Nanobody variants against O-acetyl-ADP-ribose deacetylase

A tryptophan on a helix, beside a loop of three consecutive glycines, is the landmark of this site on O-acetyl-ADP-ribose deacetylase. Here we compare variants of a nanobody modelled against it. All structures and outcomes are computed rather than measured, so read each binding effect as a prediction.

Target sequence: MNSILVEKKFQSGQSLQIAQGDIAAEEVDAIVNAANEYLAHGGGVAWAISNRGGPKIQEESDAWVREHGPVSHAHPAWTSGGLLPAKFVIHAVGPVWGDGGEDKKLSDAVTGSLRVADELKCETVSMPAISTGIFGFPRERAAGIIFKAVAAYFKKNANSGLKQVRVVLFDQATVDAFLNEWRK

Starting nanobody: DVQLVESGGGLVQPGGSLRLSCAASGMPLSYSEVSWFRQAPGKEREFIGAIEASRDSTYYADSEKGRFTISRDNSKNTLYLQMNSLRPEDTAVYYCAAGPGLPRRGYRIYEYWGQGTLVTVSS

The two are predicted to dock like this:
Amino acid sequence: MNSILVEKKFQSGQSLQIAQGDIAAEEVDAIVNAANEYLAHGGGVAWAISNRGGPKIQEESDAWVREHGPVSHAHPAWTSGGLLPAKFVIHAVGPVWGDGGEDKKLSDAVTGSLRVADELKCETVSMPAISTGIFGFPRERAAGIIFKAVAAYFKKNANSGLKQVRVVLFDQATVDAFLNEWRK
Amino acid sequence: DVQLVESGGGLVQPGGSLRLSCAASGMPLSYSEVSWFRQAPGKEREFIGAIEASRDSTYYADSEKGRFTISRDNSKNTLYLQMNSLRPEDTAVYYCAAGPGLPRRGYRIYEYWGQGTLVTVSS
């Protein structure tokens, strides 16, 4: 079971949590995958999700890209959860650090993921620290952008059915950076 | 768990050829970016080349002069390095690596690494 470290509630009633653990084990309506634009789930959290979810995750991902082309930052793709406890996987593509416009692109990926979760009628969503792995986004900066994007989403979307957003972090360095930003 | 195991290293004379293999288990390589590196004694690890994730195109370090060819056999989940016209300067430990595909070339951060196979080029 993943460890809930901190939680806060927005004025509108939704909760934002930070947890440490394995996002592929989350028992939620949707999890967010830190994907590349071709949805080739060949390492990192993407492989963990695809491997645990079984072949349907990659098969549906391939079909999505065949139909729609490469995934943009602002418009994540989605697939079923396959064998995962989650019902859906939302495939979000965060920015690569150094490519320019990274803050906006990361914010767009978070906002787009929440929008897709609402369109899928989800109440609970878990996401990783998008772009902080090999994409190189500085951890504490990413935390601030993710927290602000979630808060802004609920302020702007009063009719959202989402009740809980959880950021699930794997390694201790990322946990420390997110908790440091959380306390500001 | 994901493992990469190199094989095919050994002693070869200058001008000779050698084919290295990298067998993967625990993950299909077809969705990964896969690559070869080498490390000569006393030097930093050097990128040789890679095959892009989801697009079977290869690319090589700018310094590579066409003596080496990277290929992949997805049915065997195996990456190959064909080395021709070998020179004493090619003596190194050769490593394979695998990771998620990146949006652009030049990002050489790989999550999984083999233990390496030694190639010695000597008369």

Each design is made from, and compared with, the best so far, called the reference. Initially that is the starting nanobody. Mutations are always in the binder, and target residues are marked as such.

1. Problem: Would you expect M27V/S32Q to destabilise the complex? Solution: Yes, it is likely destabilised severely. In the reference's CDR1, Met27 rests against target Gly42 and Trp47, while Ser32 hydrogen-bonds to that glycine's backbone. The variant has no reliable pose. Valine may be too short or glutamine too long, but their effects cannot be separated.

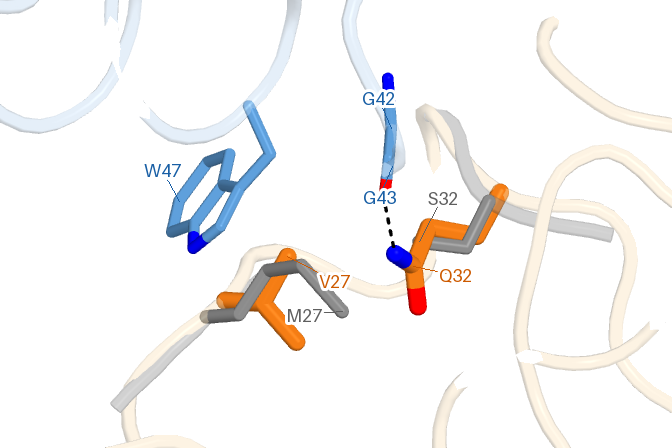
M27V/S32Q near target Gly42, Gly43 and Trp47, with old side chains gray, new ones orange and target residues blue. Throughout, dashed lines are the polar contacts of just the one model drawn; only those that persist from model to model count as bonds in the text.

2. Problem: Is M27F/P100Y a help, a hindrance, or neither for binding? Solution: A major predicted hindrance. Met27 meets target Gly42 and Trp47, and Pro100 in CDR3 nestles against target Gly43 and Ile134. With aromatic rings at both positions, the binder cannot be placed confidently, perhaps for lack of room.

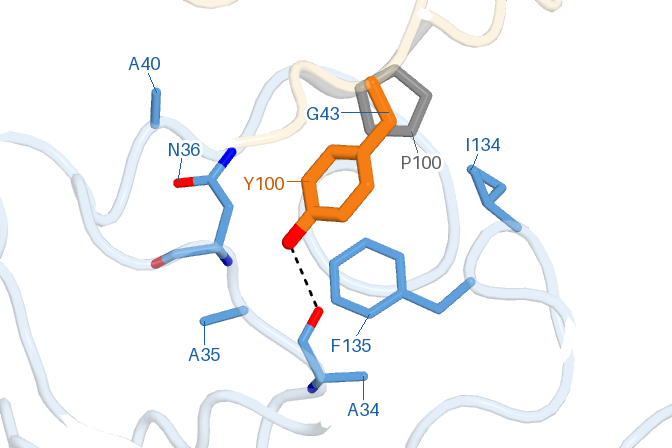
P100Y among target Asn36, Gly43, Ile134 and Phe135.

3. Problem: What does Y112W do to complex formation? Solution: Formation is predicted to be favoured, and this design becomes the reference. Tyr112 in CDR3 only grazes target Gly43, Gly44 and Trp47, whereas tryptophan settles against target Gly42, Gly43 and Trp47. Its broader ring probably suits the backbone surface that glycines leave exposed.

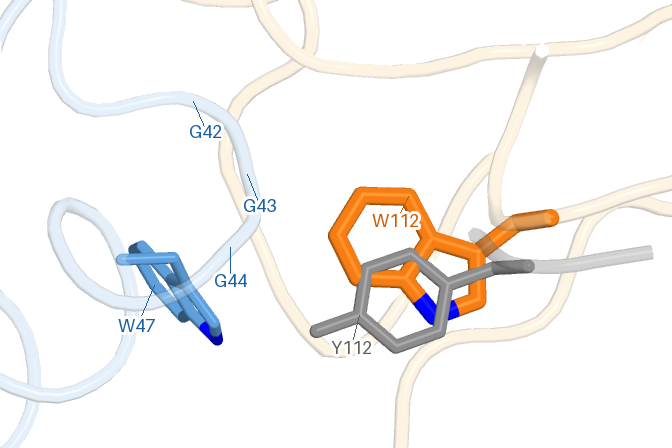
Y112W beside target Gly42, Gly43, Gly44 and Trp47.

4. Problem: Does Y31F/W112Y push affinity up or down? Solution: Far down, by prediction. Tyr31 in CDR1 lies against target Ala40, Gln58 and Asp62, hydrogen-bonding to the aspartate. Phenylalanine lacks the hydroxyl for that bond, and W112Y undoes the previous gain. No dependable pose emerges, and both losses may contribute.

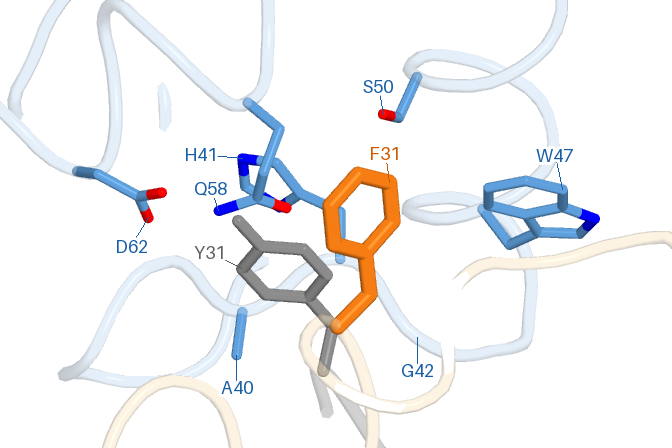
Y31F near target Ala40, Trp47, Gln58 and Asp62.

5. Problem: Does the Y31F/R105G variant retain less affinity than the reference? Solution: Yes, it is predicted to retain less. Phe31 touches target Trp47 and Gln58, but gives up tyrosine's contact with target Ala40 and its hydrogen bonds to target Asp62 and the Gly42 backbone. Position 105 in CDR3 has no stable contact before or after, so Y31F is the likelier cause, though it is not isolated.

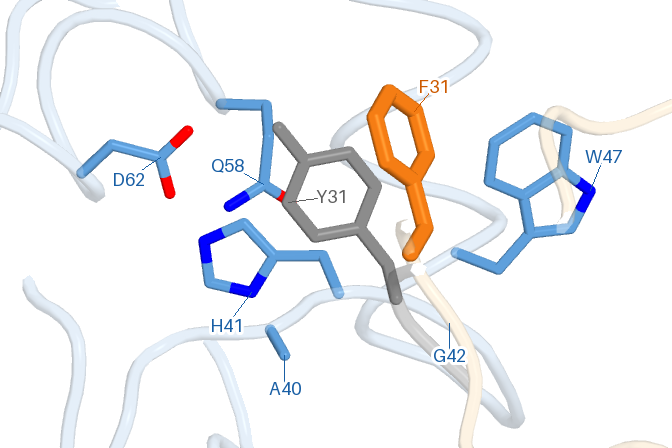
Y31F with target Ala40, Gly42, Trp47, Gln58 and Asp62.

6. Problem: Would you expect W112L to destabilise the complex? Solution: Yes, it is likely destabilised greatly. Trp112 covers target Gly42, Gly43 and Trp47, and with leucine the binder finds no convincing placement. Hydrophobicity alone seems insufficient here, and a broad, flat ring probably matters.

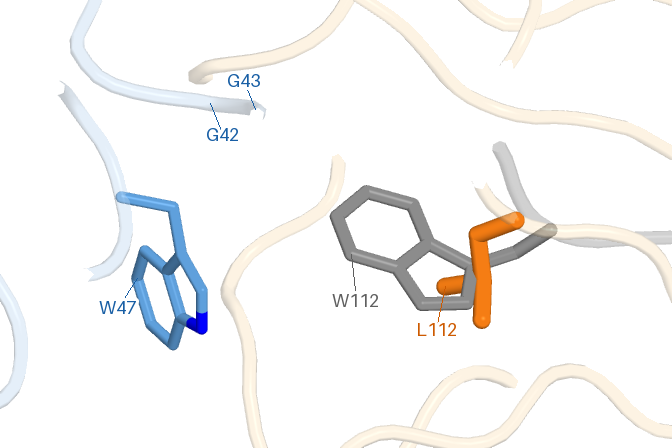
W112L beside target Gly42, Gly43 and Trp47.

7. Problem: What is your verdict on P28M/S32Q: help, hindrance, or neither? Solution: A large hindrance to predicted binding. In CDR1, Pro28 leans on target Trp47 and Ser32 bonds to the backbone of target Gly42. The variant's pose is uncertain. Losing proline may loosen the loop, and glutamine may overshoot serine's partner.

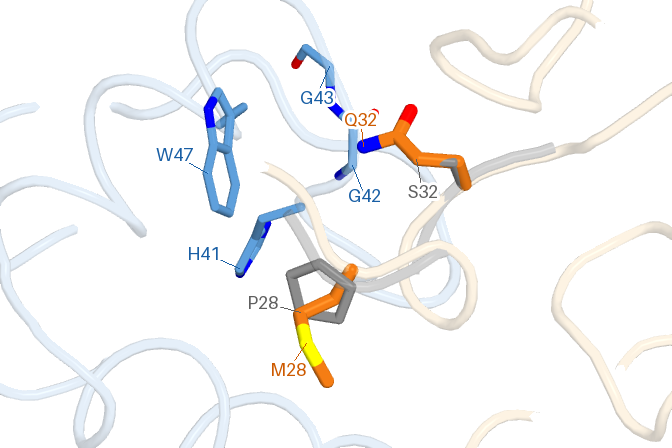
P28M/S32Q laid onto the reference pose, near target His41, Gly42, Gly43 and Trp47.

8. Problem: Can you predict the effect of S32N on complex formation? Solution: Formation is predicted to be strongly disfavoured. Replacing Ser32 alone is enough to leave no trustworthy pose. Asparagine can also form hydrogen bonds, so the bond to target Gly42 probably depends on serine's small size and geometry.

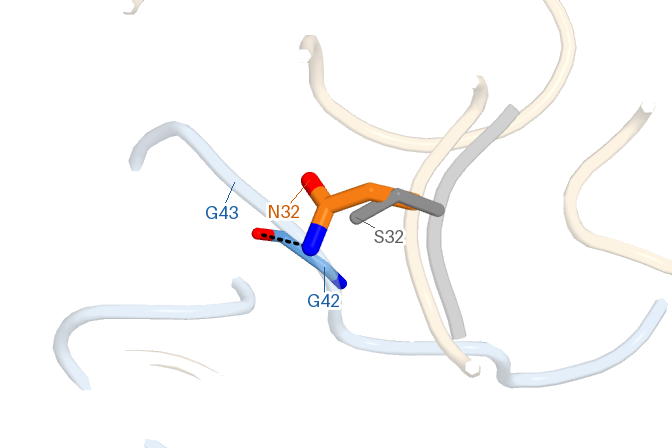
S32N beside target Gly42 and Gly43.

9. Problem: Which way does S54V/L102V move affinity? Solution: Up, by prediction, making this the new reference. In CDR2, Ser54 hardly reaches target Ala40, while Val54 rests on target Tyr38, a contact that binder Arg55 gives up. In CDR3, Leu102 meets only target Phe135, while Val102 also reaches target Val96 and Ile134. Either valine could help by improving the nonpolar fit.

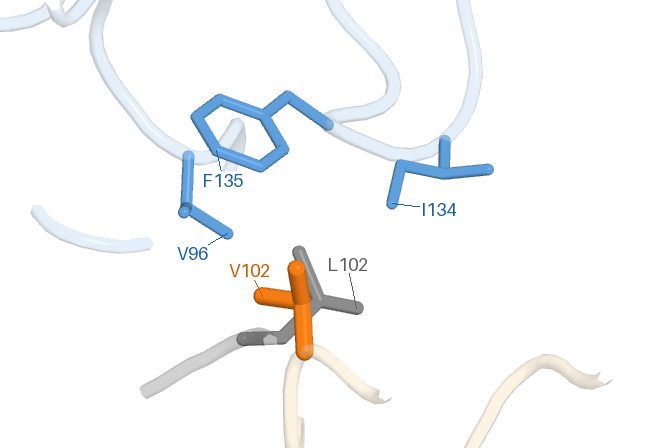
L102V against target Val96, Ile134 and Phe135.

10. Problem: Does V102P/R104S leave less affinity than the reference has? Solution: Yes, modelled affinity falls. Val102 touches target Val96, Ile134 and Phe135, and nearby Arg104 also touches that valine. Neither replacement holds a steady contact, and binder Arg55 returning to target Tyr38 with a hydrogen bond does not compensate. Proline may distort CDR3, or arginine's reach may be missed.

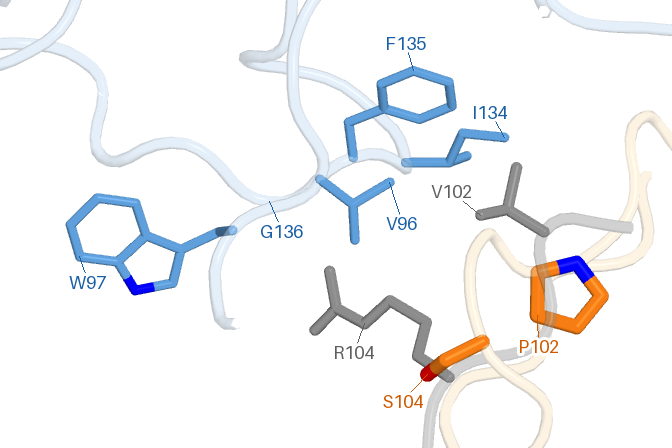
V102P/R104S near target Val96, Ile134 and Phe135.

11. Problem: Should G99T destabilise the complex? Solution: Yes, a large loss of stability is predicted. Gly99 in CDR3 merely brushes target Gly42, yet threonine leaves the pose unresolved. The contacts do not explain this, though the loop may need glycine's flexibility or have no space for a side chain.

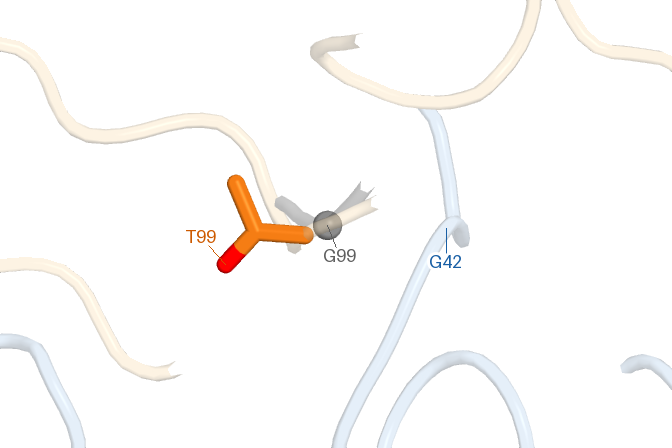
G99T beside target Gly42.

12. Problem: Does Y31A/E111S help binding, hinder it, or neither? Solution: It is expected to hinder it severely. Alanine removes the ring and hydroxyl that engage target Ala40, Gln58 and Asp62. Glu111 in CDR3 lies along target Gly43 and hydrogen-bonds to the backbone of target Gly44, probably beyond serine's reach. No reliable pose remains.

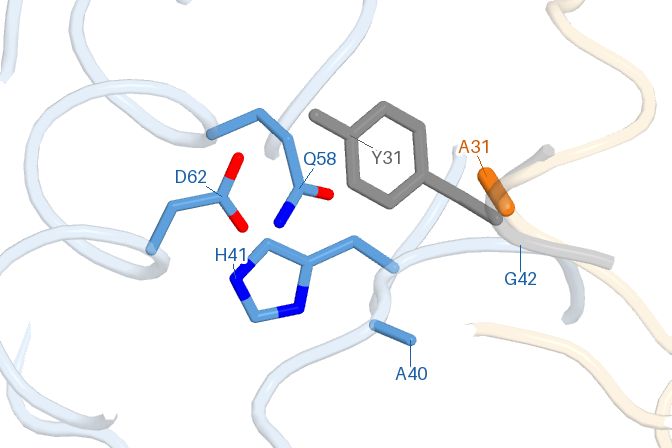
Y31A laid onto the reference pose, near target Ala40, Gln58 and Asp62.

13. Problem: How does V102G affect complex formation? Solution: It is predicted to leave formation about the same, and the reference keeps Val102. Valine's contacts with target Val96, Ile134 and Phe135 shrink to a faint touch on the isoleucine. They appear dispensable, which suggests that design 9 gains from Val54 or from shedding leucine.

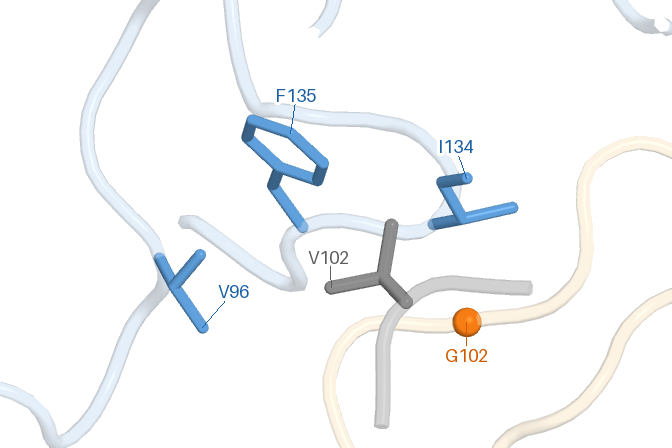
V102G near target Val96, Ile134 and Phe135.

14. Problem: In your opinion, does P100L/E111L raise or lower affinity? Solution: It lowers predicted affinity sharply. Pro100 fits against target Gly43 and Ile134, and Glu111 bonds to the backbone of target Gly44. The variant cannot be positioned with confidence, possibly because leucine supplies neither proline's rigidity nor glutamate's hydrogen-bond acceptors.

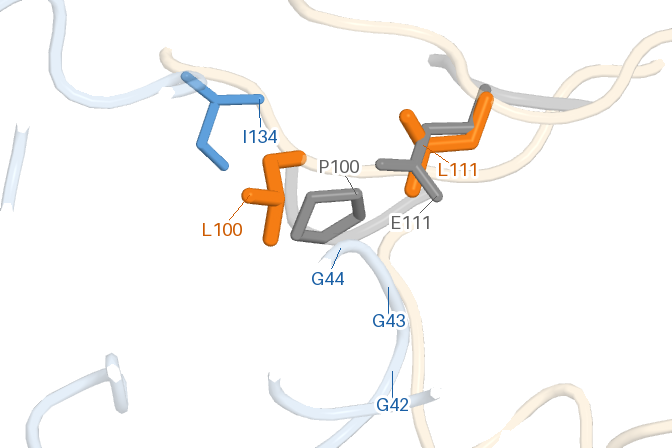
P100L/E111L laid onto the reference pose, near target Gly43, Gly44 and Ile134.

15. Problem: Does the S30R/Y107T variant retain less affinity than the reference? Solution: No, it is predicted to hold more, and it becomes the reference. Position 30 in CDR1 has no lasting contact either way. In CDR3, Thr107 meets target Ile134, where Tyr107 has no steady partner. Binder Pro103 also gains contacts with target Asn36 and Tyr38, and binder Arg104 hydrogen-bonds to that tyrosine. A smaller residue may let CDR3 settle closer, although Arg30 could contribute too.

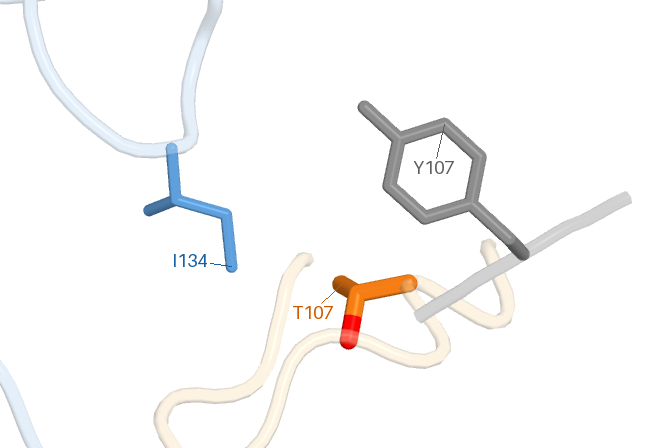
Y107T beside target Ile134, with the old binder laid onto the new pose.

16. Problem: Would you expect V102L/E111L to destabilise the complex? Solution: Yes, likely by a wide margin. Leu111 still touches target Gly43 but loses the bond to target Gly44. Leu102 keeps none of valine's contacts, and binder Pro103 and Arg104 lose their hold on target Asn36 and Tyr38. The missing bond, extra bulk at 102, or both may unseat CDR3.

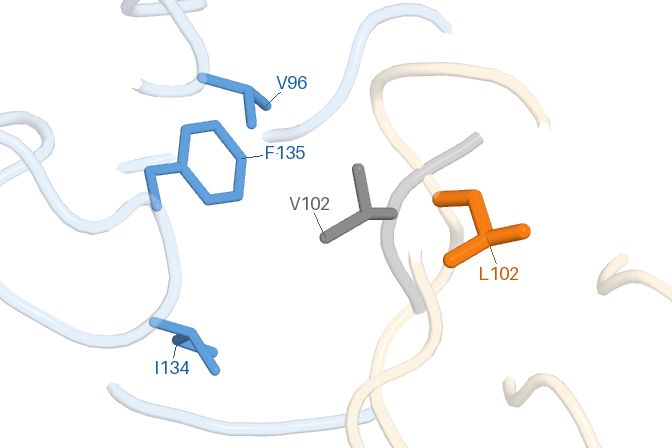
V102L near target Val96, Ile134 and Phe135.

17. Problem: Is Y31F/W112M a help, a hindrance, or neither? Solution: A serious hindrance to modelled binding. The mutations remove the hydroxyl that bonds to target Asp62 and the ring that covers target Gly43 and Trp47. No credible pose results, consistent with earlier losses at these positions.

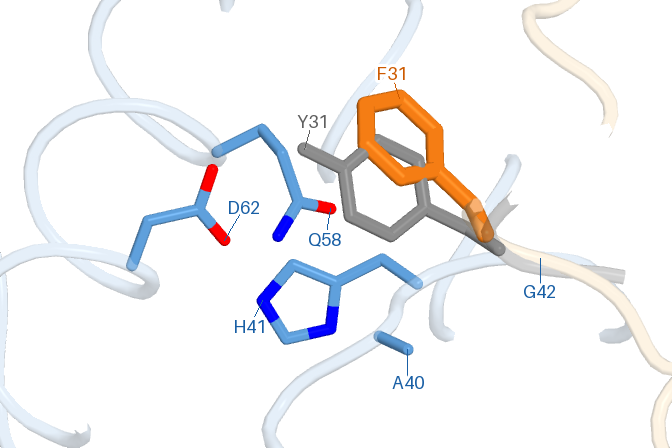
Y31F near target Ala40, Gln58 and Asp62.

18. Problem: What outcome do you predict for complex formation with Y31M/E111T? Solution: Formation is predicted to be heavily disfavoured. Methionine cannot reproduce tyrosine's bond to target Asp62, and threonine is probably too short to reach target Gly44 as glutamate does. The placement is uncertain, and neither mutation can be blamed alone.

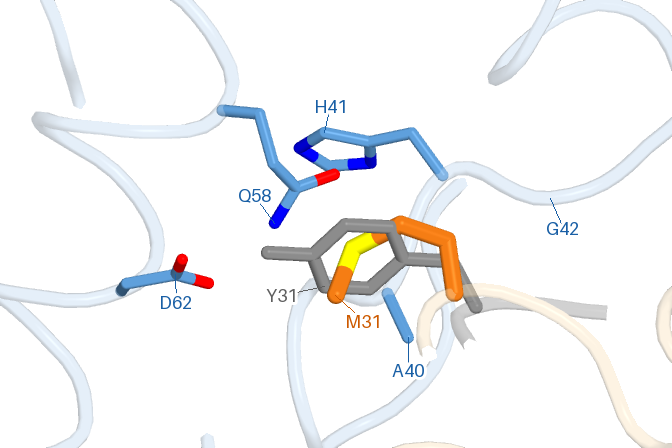
Y31M near target Ala40, Gln58 and Asp62.

The best overall is design 15, which carries S30R/S54V/L102V/Y107T/Y112W. It is predicted to bind far better than the start, with a confidently modelled interface.

Final sequence: DVQLVESGGGLVQPGGSLRLSCAASGMPLRYSEVSWFRQAPGKEREFIGAIEAVRDSTYYADSEKGRFTISRDNSKNTLYLQMNSLRPEDTAVYYCAAGPGVPRRGTRIYEWWGQGTLVTVSS

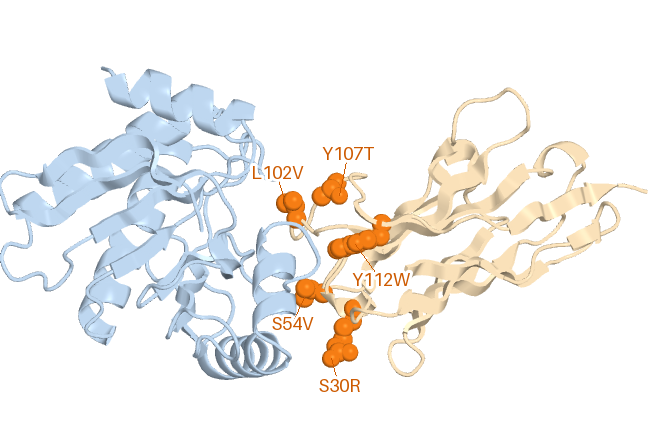
The whole final complex, with the target pale blue, the binder pale orange and side chains that differ from the start as orange spheres.

So what does this target want? The predictions favour a close fit around its glycine loop and Trp47. On the binder, that means a broad aromatic ring at 112, with tryptophan the best tried, and hydrogen bonds to the target backbone from small Ser32 and longer Glu111. They also favour keeping Tyr31 for its bond to target Asp62, along with nonpolar Met27 and Pro100, although these three and Glu111 are only mutated in pairs.

Elsewhere, the favoured designs carry compact side chains: Val54 against target Tyr38, and Thr107 against target Ile134. Position 102 accepts valine or glycine. In the final model, binder Arg104 and Arg105 form salt bridges with target Glu37 and Asp99, respectively, though no design isolates their value.

The predictions argue against enlarging Ser32 or Gly99, trading the ring at 112 for an aliphatic chain, and removing or shortening the hydrogen-bonding side chains at 31 and 111.